# Fitting a nanobody to a tryptophan-bearing sheet

An exposed β-sheet poses an awkward chemical problem: a binder must cover its greasy side chains without stranding the polar groups between them. The target here comes from a triple tyrosine motif-containing protein of Clostridium perfringens, and its site mixes tryptophans with threonines and charged residues. Whether a change helps or hurts binding is a computed prediction, as is every structure, and no experiment has checked either.

Target sequence: STVASLNVSGNKYVGSTLKMEATANPQTDTLYKLWVCDRSTDTWTVLSDWSSKNSIDYVPKKAGRYTFTVHVKHKNSSNVNEDDYKSMDVNVASPKSTVASLNVSGNKYVGSTLKMEATA

Starting nanobody: QVQLQESGGGLVQAGDSLRLSCAASGRTLSNYSMGWFRQAPGKEREFVAASLPIREYGDSVKGRFTISRNNAKNTVYLQMNSLKPEDTAVYYCVAIKLVGITGTRFGSGNDYWGQGTQVTVSS

The two are predicted to dock like this:
Amino acid sequence: STVASLNVSGNKYVGSTLKMEATANPQTDTLYKLWVCDRSTDTWTVLSDWSSKNSIDYVPKKAGRYTFTVHVKHKNSSNVNEDDYKSMDVNVASPKSTVASLNVSGNKYVGSTLKMEATA
Amino acid sequence: QVQLQESGGGLVQAGDSLRLSCAASGRTLSNYSMGWFRQAPGKEREFVAASLPIREYGDSVKGRFTISRNNAKNTVYLQMNSLKPEDTAVYYCVAIKLVGITGTRFGSGNDYWGQGTQVTVSS
Repeated sequence: STVASLNVSGNKYVGSTLKMEATANPQTDTLYKLWVCDRSTDTWTVLSDWSSKNSIDYVPKKAGRYTFTVHVKHKNSSNVNEDDYKSMDVNVASPKSTVASLNVSGNKYVGSTLKMEATA
Repeated sequence: QVQLQESGGGLVQAGDSLRLSCAASGRTLSNYSMGWFRQAPGKEREFVAASLPIREYGDSVKGRFTISRNNAKNTVYLQMNSLKPEDTAVYYCVAIKLVGITGTRFGSGNDYWGQGTQVTVSS
């Protein structure tokens, strides 16, 4: 079996759900093993072990670069490991903070103290 | 239990090629990444190559060394081209378990190491 496609969709921010999807030739009779690496630690995780499951959701907990990898093999293959693989990198950002309000309070004449407050 | 057997080391001249082999026995290593480390005298162990989940190489050997696998025989190979005297070291085959955890690729405590094979590159 060979990998036909690998895609990772969704908003690329910490806490967002990413969807990893792969396809193969042949589309039937192919087993998939799905992996991700957190490149800040070079730590690999098996997201889904050998099965017909060709997609999975993943929620990253840290910002940084991730490598998603799919292994494929024919269900009748005698190979211990993959017939083929494909990888792609995804950069995950921290959620943004924005200023929600900005207020100035106190007496607004010469010699007075003003207080500045912001919310996000 | 897993046993790793390296072979193919020896004395060669700068510019030569050499192929190392590592055969695993005892059990199937479907959830292990097999690879190579090396250690020169007086230096720390250095990552050379890993075969799974993707093929990766240490910076000092990229473009010259190639890792490959015979999945049917639980064997990994290291093809070393354009050898230099600084490649002189004991080369170790390593098997690192990656099943279902967020472990490091190397030095996880569940690693298997071969006995090592000497590669000497003369100028």

Residues are numbered sequentially along each chain, without an antibody numbering scheme.

At the start, the binder's CDR2 loop lays Pro53 against target Trp35 and Trp44, and Ile54 against target Trp44, Thr69 and Tyr85. Binder Glu56 forms a salt bridge with target Arg39. From CDR3, Leu98 meets target Trp35 and Arg105 meets target Trp44. Each round alters the incumbent, the best design so far, and is compared with it. All substitutions are in the binder.

## Round 1

Gly100Glu ranks about level with the incumbent. Neither glycine nor glutamate at this CDR3 position keeps steady contact with the target, so the added charge apparently has nothing to act on. Gly100 stays.

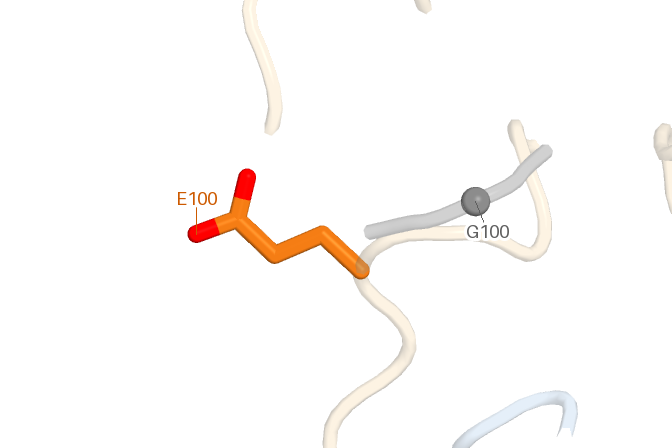
Gly100Glu, with no target residue near enough to draw; close-ups show old side chains in gray, new ones in orange and target residues in blue. Each close-up shows one of several predicted models, with close polar atoms joined by dashes; a bond that most other predictions lack is treated as absent in the text.

## Round 2

Pro53Phe + Glu56Tyr + Ile101Met + Gly103Ser ranks far worse and yields no reliable pose. Phenylalanine may crowd the space beside the target's tryptophans, and tyrosine cannot reproduce the salt bridge to target Arg39. The two CDR3 positions had only grazed the target. No single cause can be isolated, and the set is dropped.

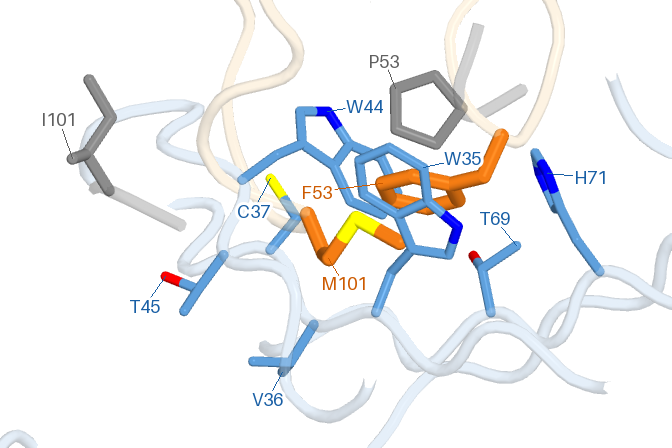
Pro53Phe and Ile101Met, laid onto the earlier pose near target Trp35, Trp44, Thr45 and His71.

## Round 3

Leu98Ile + Thr102Lys is predicted to strengthen binding. Isoleucine rests on target Trp35, as leucine did. Position 102 moves from brushing target Thr43, Trp44 and Thr45 to brushing Thr41, Asp42 and Thr43. Lysine near an aspartate could be favorable, but these light contacts do not explain the gain. Both substitutions enter the incumbent.

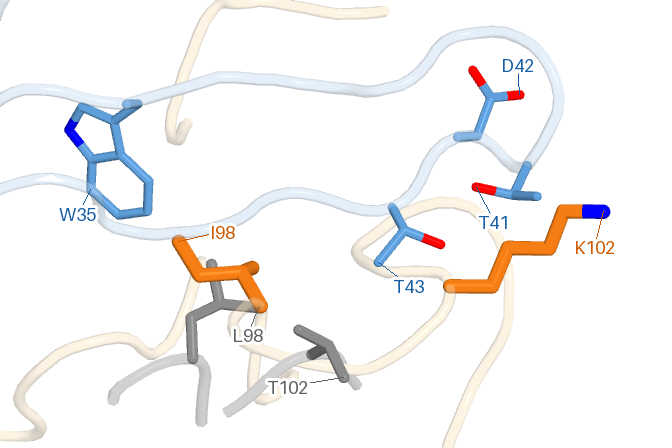
Leu98Ile and Thr102Lys by target Trp35, Asp42 and Thr43, with the old binder laid onto the new pose.

## Round 4

Ile54Phe + Arg105Lys is far inferior by the score, and the complex cannot be modelled with confidence. Binder Arg105 no longer has a steady partner in the incumbent, whereas Ile54 fits among target Trp44, Thr69 and Tyr85. A rigid ring in that space is the likelier problem, though it is not tested alone. Neither change is kept.

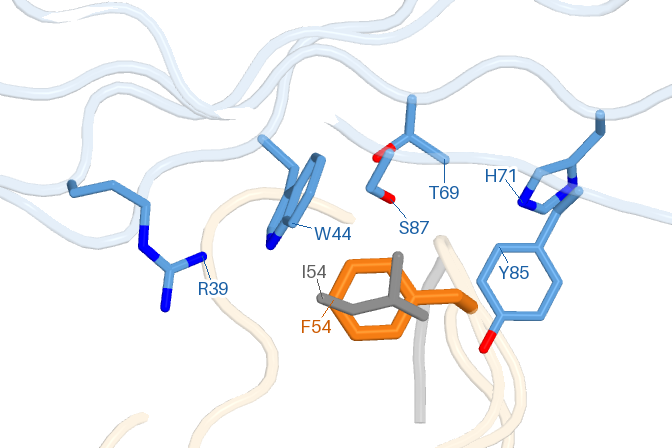
Ile54Phe among target Trp44, Thr69 and Tyr85.

## Round 5

Ile54Leu is predicted to weaken binding. Leucine still meets target Trp44 and Tyr85 but loses Thr69. The two isomers are similarly hydrophobic, so shape probably matters: isoleucine branches closer to the backbone and seems to fill this spot better. Ile54 remains.

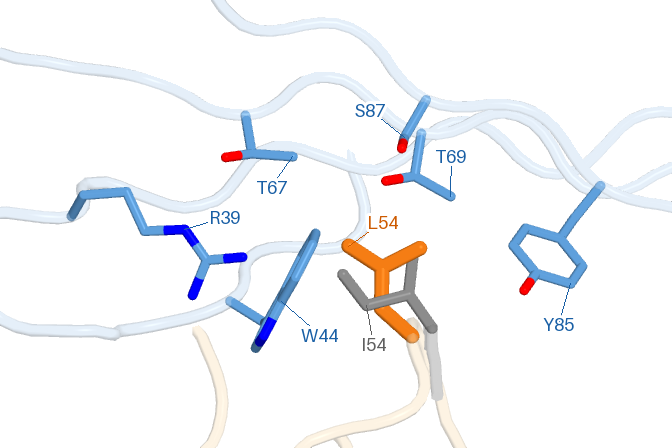
Ile54Leu beside target Trp44, Thr69 and Tyr85.

## Round 6

Thr28Ser + Leu29Phe + Ile98Leu + Gly100Arg ranks worse. In CDR1, serine lacks threonine's methyl group and loses contact with target Val80, while position 29 has no steady partner before or after. Leu98 still lies on target Trp35, and Arg100 gives up glycine's faint touch on target Trp44. Small losses may be adding up, and the incumbent stands.

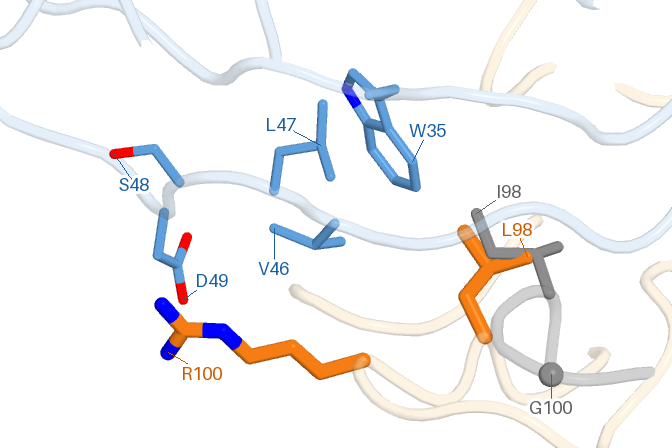
Gly100Arg and Ile98Leu near target Trp35, Val46 and Asp49, with the old binder laid onto the new pose.

## Round 7

With Thr28Ile + Ile54Tyr + Ile101Phe + Lys102Trp, predicted binding weakens sharply and no dependable pose emerges. Thr28 had rested on target Val80, and positions 101 and 102 had skimmed the region around target Asp42. A second aromatic replacement for the closely fitted Ile54 again suggests crowding, although the other changes could contribute. All are discarded.

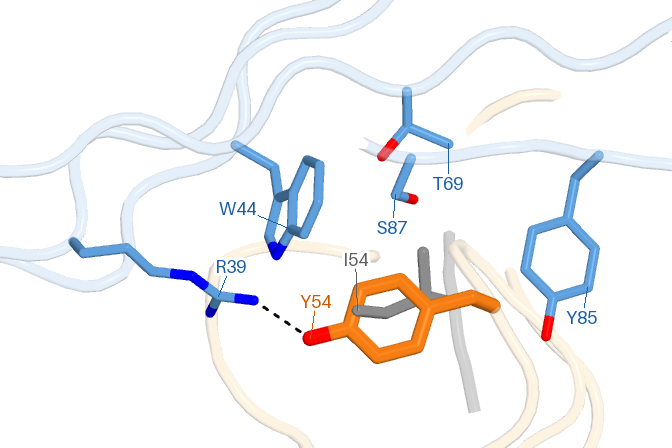
Ile54Tyr near target Arg39, Trp44, Thr69 and Tyr85.

## Round 8

Leu52Ile + Pro53Arg ranks far below the incumbent, without a trustworthy pose. Binder Leu52 had only grazed the target. Pro53, however, lay against both target tryptophans, with its backbone hydrogen-bonded to target His71. A long, charged arginine plausibly fits badly there, but the pair cannot be separated in this round. The incumbent is unchanged.

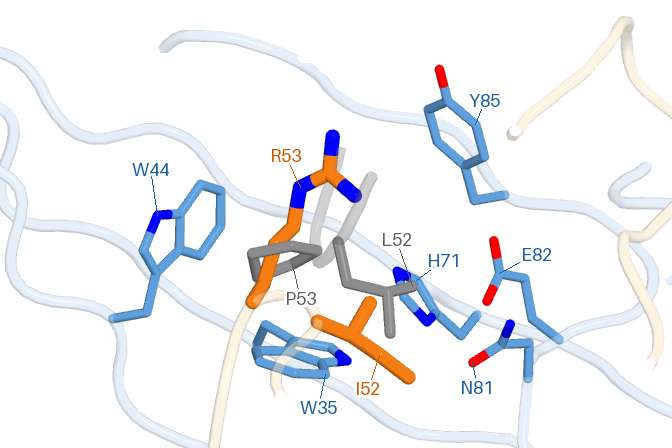
Leu52Ile and Pro53Arg near target Trp35, Trp44 and His71.

## Round 9

Leu29Val + Ile54Leu + Gly100Asp + Ile101Phe is inferior by the score. Val29 brushes target Val80 and Phe101 settles on target Trp44, while Asp100 finds no steady partner. Leu54 reaches target Ser87 but again loses Thr69. Since Ile54Leu ranked worse alone, it may account for the decline despite the new contacts. Nothing carries forward.

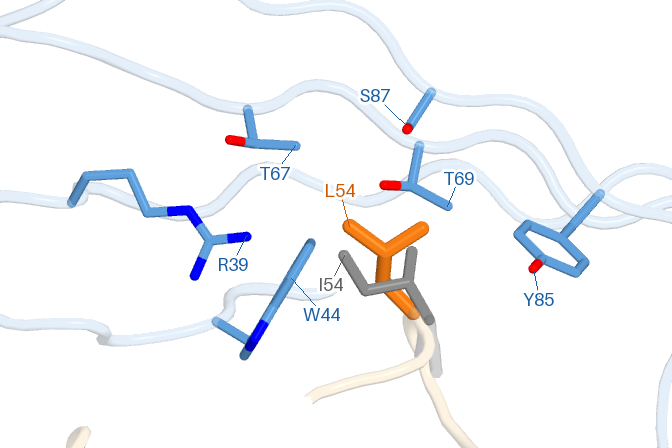
Ile54Leu near target Trp44, Thr69, Tyr85 and Ser87.

## Round 10

Leu29Thr + Ile98Ser + Lys102Val + Arg105Gln ranks worse. The clearest change is at 98, where small, polar serine loses the contact with target Trp35, probably leaving the ring less covered. Val102 only skims target Trp44, and positions 29 and 105 still lack steady partners. The set is rejected.

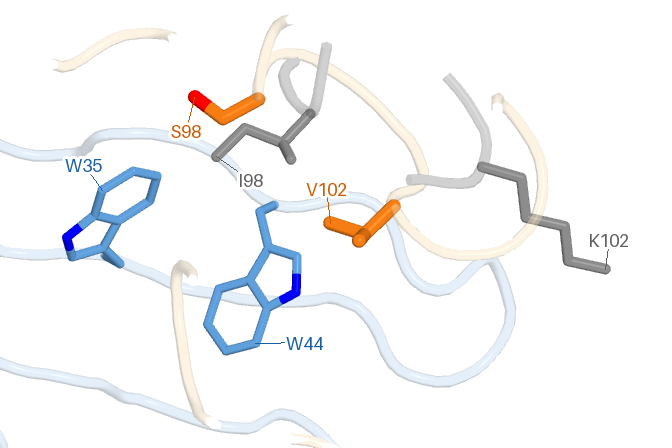
Ile98Ser and Lys102Val by target Trp35 and Trp44, with the old binder laid onto the new pose.

## Round 11

Gly103Glu + Thr104Val is superior by the score, and the binder shifts on the target. Glu103 lies against target Thr43, where glycine had merely brushed Asp42. Position 104, previously without a steady partner, now covers target Trp35 and forms a backbone-to-backbone hydrogen bond with target Trp44. Valine favors extended backbones, which may help CDR3 pair with this strand.

Elsewhere, binder Ser30 and Ile98 gain backbone hydrogen bonds to target Asn81 and Lys33 respectively, and Lys102 meets target Thr45. In the framework, Arg69 loses a salt bridge to target Glu82, and Asn71 stops resting on target Asn79. The pair shares the credit and joins the incumbent.

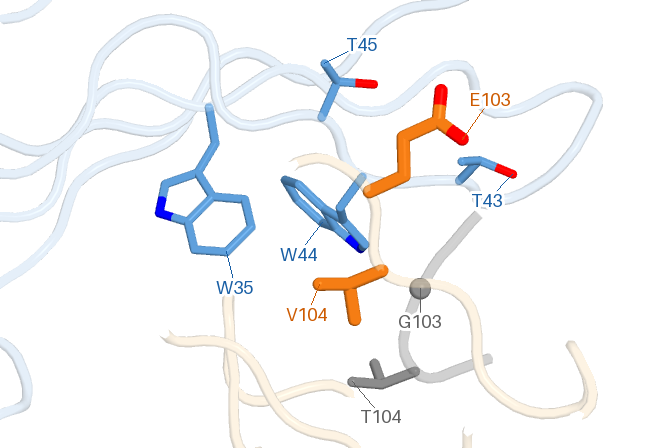
Gly103Glu and Thr104Val along target Trp35, Thr43 and Trp44, with the old binder laid onto the new pose.

## Round 12

Ser30Ile + Ser33Ala + Pro53Ala + Arg105Lys is predicted to strengthen binding. Ile30 keeps the backbone bond to target Asn81 and adds contact with Asn79 and Val80, as suits a larger hydrophobic side chain. Ala53 preserves proline's contacts and also reaches target Thr69, perhaps because a small residue sits closer. Binder Ala33 has no steady partner. Lys105 trades arginine's contacts with target Thr43 for a hydrogen bond to the Thr41 backbone.

Binder Leu52 and Glu56 gain contacts with target Trp44, and Arg69 bonds to target Asn81, while Arg55 loses its backbone bond to target Tyr85 and Lys102 leaves target Thr45. All four substitutions are kept, their separate effects unknown.

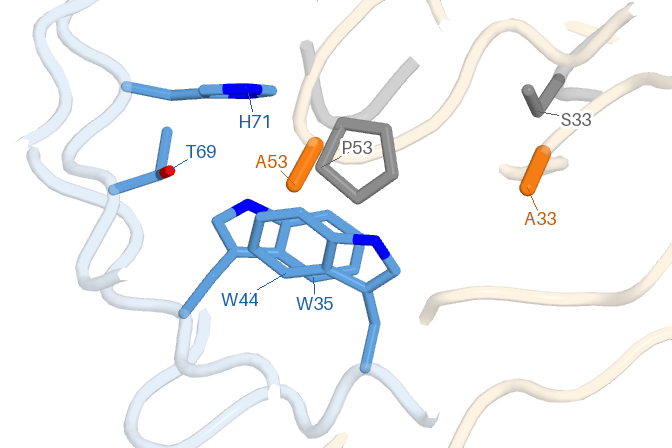
Pro53Ala and Ser33Ala near target Trp35, Trp44, Thr69 and His71.

## Round 13

Gly100Ser ranks far worse. In the incumbent, the Gly100 backbone hydrogen-bonds to target Asp49. Serine loses that bond and only grazes target Asp42. The pose shifts, costing binder Ile30 its hold on target Asn79 and Asn81, and Glu56 its bond to target Trp44, despite new contacts from Leu52 and Arg55.

This position tolerated glutamate in round 1, when it was not engaged. The present loop conformation may need glycine's backbone freedom, and Gly100 is retained.

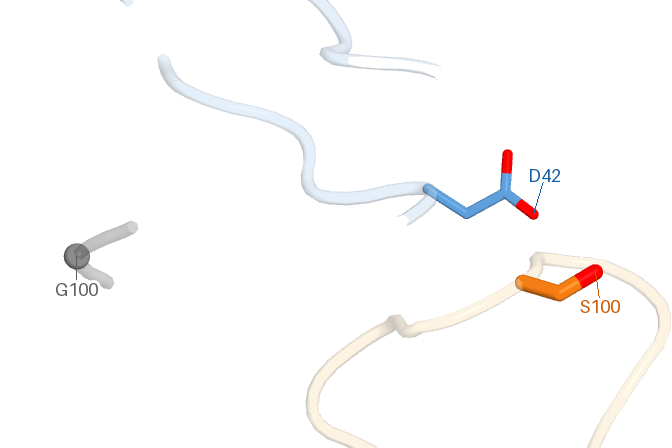
Gly100Ser near target Asp42, with the old binder laid onto the new pose.

## Round 14

Ile98Leu + Glu103Arg is predicted to weaken binding greatly. Arg103 stays on target Thr43 and adds a hydrogen bond to Thr45. Leu98 still covers target Trp35 but loses the backbone bond to Lys33. The bonds from binder Gly100 to target Asp49 and from Glu56 to target Trp44 also disappear, although Leu52 and Arg55 gain contacts. Either the altered branching or the charge reversal could be unsettling CDR3. Neither is adopted.

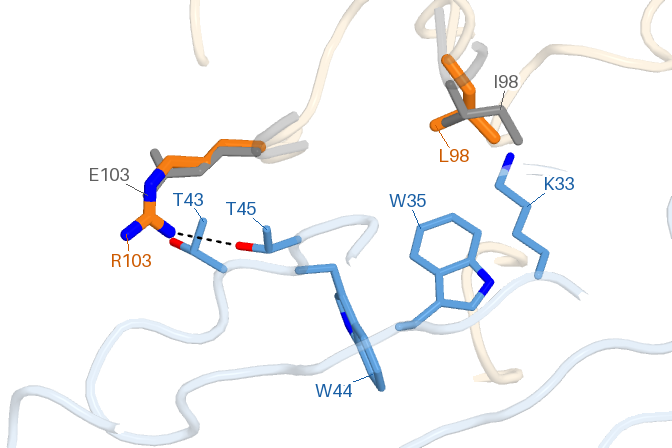
Ile98Leu and Glu103Arg near target Lys33, Trp35, Thr43 and Thr45.

## Round 15

Leu52Tyr + Ile98Leu + Ile101Pro + Lys102Arg is far inferior by the score, and its placement is uncertain. Tyrosine adds bulk where Leu52 met target Trp44. Proline restricts the backbone between Gly100 and Lys102, which bond to target Asp49 and Val46 respectively, and Ile98's bond to target Lys33 is again at risk. Any of these could matter, and the incumbent holds.

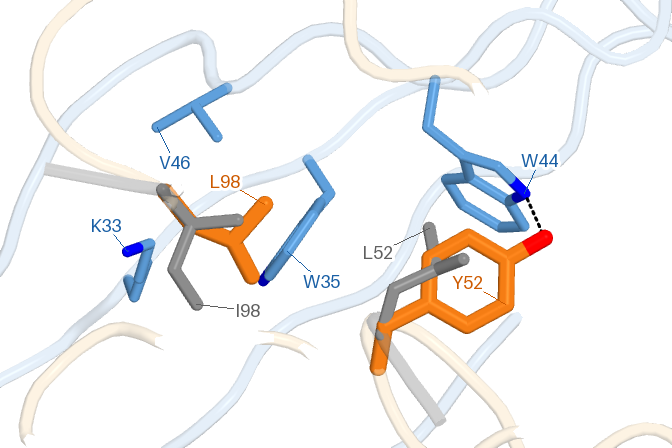
Leu52Tyr and Ile98Leu near target Lys33, Trp35, Trp44 and Val46.

## Round 16

Leu52Ile ranks better. Leucine lay against target Trp44, whereas isoleucine spans both Trp35 and Trp44. Binder Ile30 adds contact with target Asn81, while Arg69 loses its bond to that residue. Leucine also reached Trp35 in rounds 13 and 14, so the advantage may lie in doing so without disturbing CDR3. The substitution is kept, and its result casts further suspicion on Pro53Arg in round 8, although the background differs.

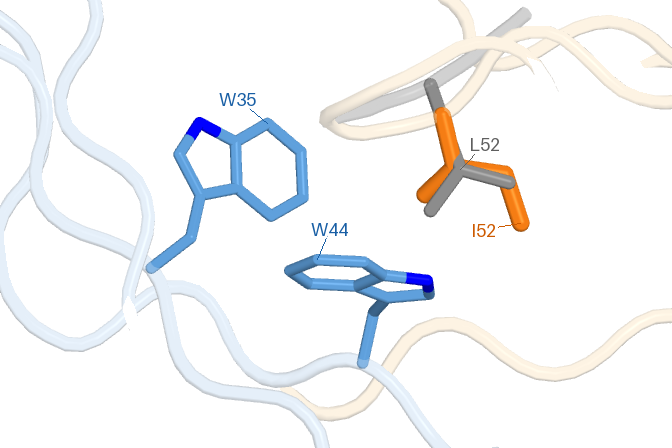
Leu52Ile against target Trp35 and Trp44.

## The resulting design

The round 16 design is the best overall, ranking far better than the start with a confidently modelled interface. It carries Ser30Ile + Ser33Ala + Leu52Ile + Pro53Ala + Leu98Ile + Thr102Lys + Gly103Glu + Thr104Val + Arg105Lys.

Final nanobody: QVQLQESGGGLVQAGDSLRLSCAASGRTLINYAMGWFRQAPGKEREFVAASIAIREYGDSVKGRFTISRNNAKNTVYLQMNSLKPEDTAVYYCVAIKIVGIKEVKFGSGNDYWGQGTQVTVSS

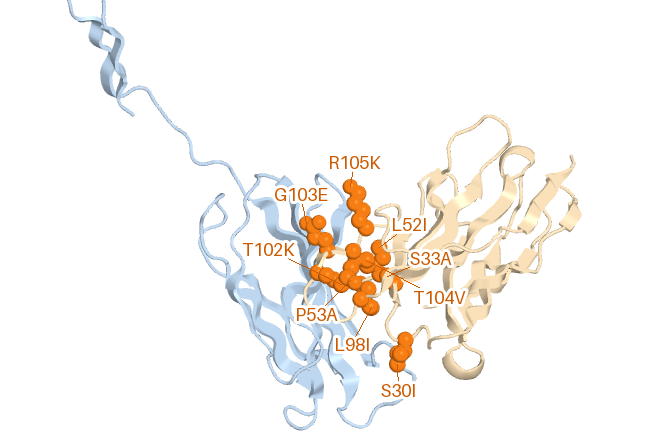
The final complex, with the target pale blue, the binder pale orange and side chains that differ from the start as orange spheres.

## What this target wants

The predictions favor compact aliphatic side chains around target Trp35 and Trp44: isoleucine at binder positions 52, 54 and 98, and alanine at 53. Single substitutions support isoleucine over leucine at 52 and 54, while the other choices rest on combined changes. At the margins, the favored design sets Ile30 against target Asn79, Val80 and Asn81, pairs acidic Glu56 with target Arg39, and rests Glu103 on target Thr43.

The predictions also favor a CDR3 held through its backbone, with Ile98, Gly100, Lys102 and Val104 bonding to target Lys33, Asp49, Val46 and Trp44 respectively. Once that arrangement forms, glycine at 100 appears important. They disfavor aromatic or long charged residues at 52 to 54, serine at 98, and changes that gain a side-chain contact at the expense of those backbone bonds.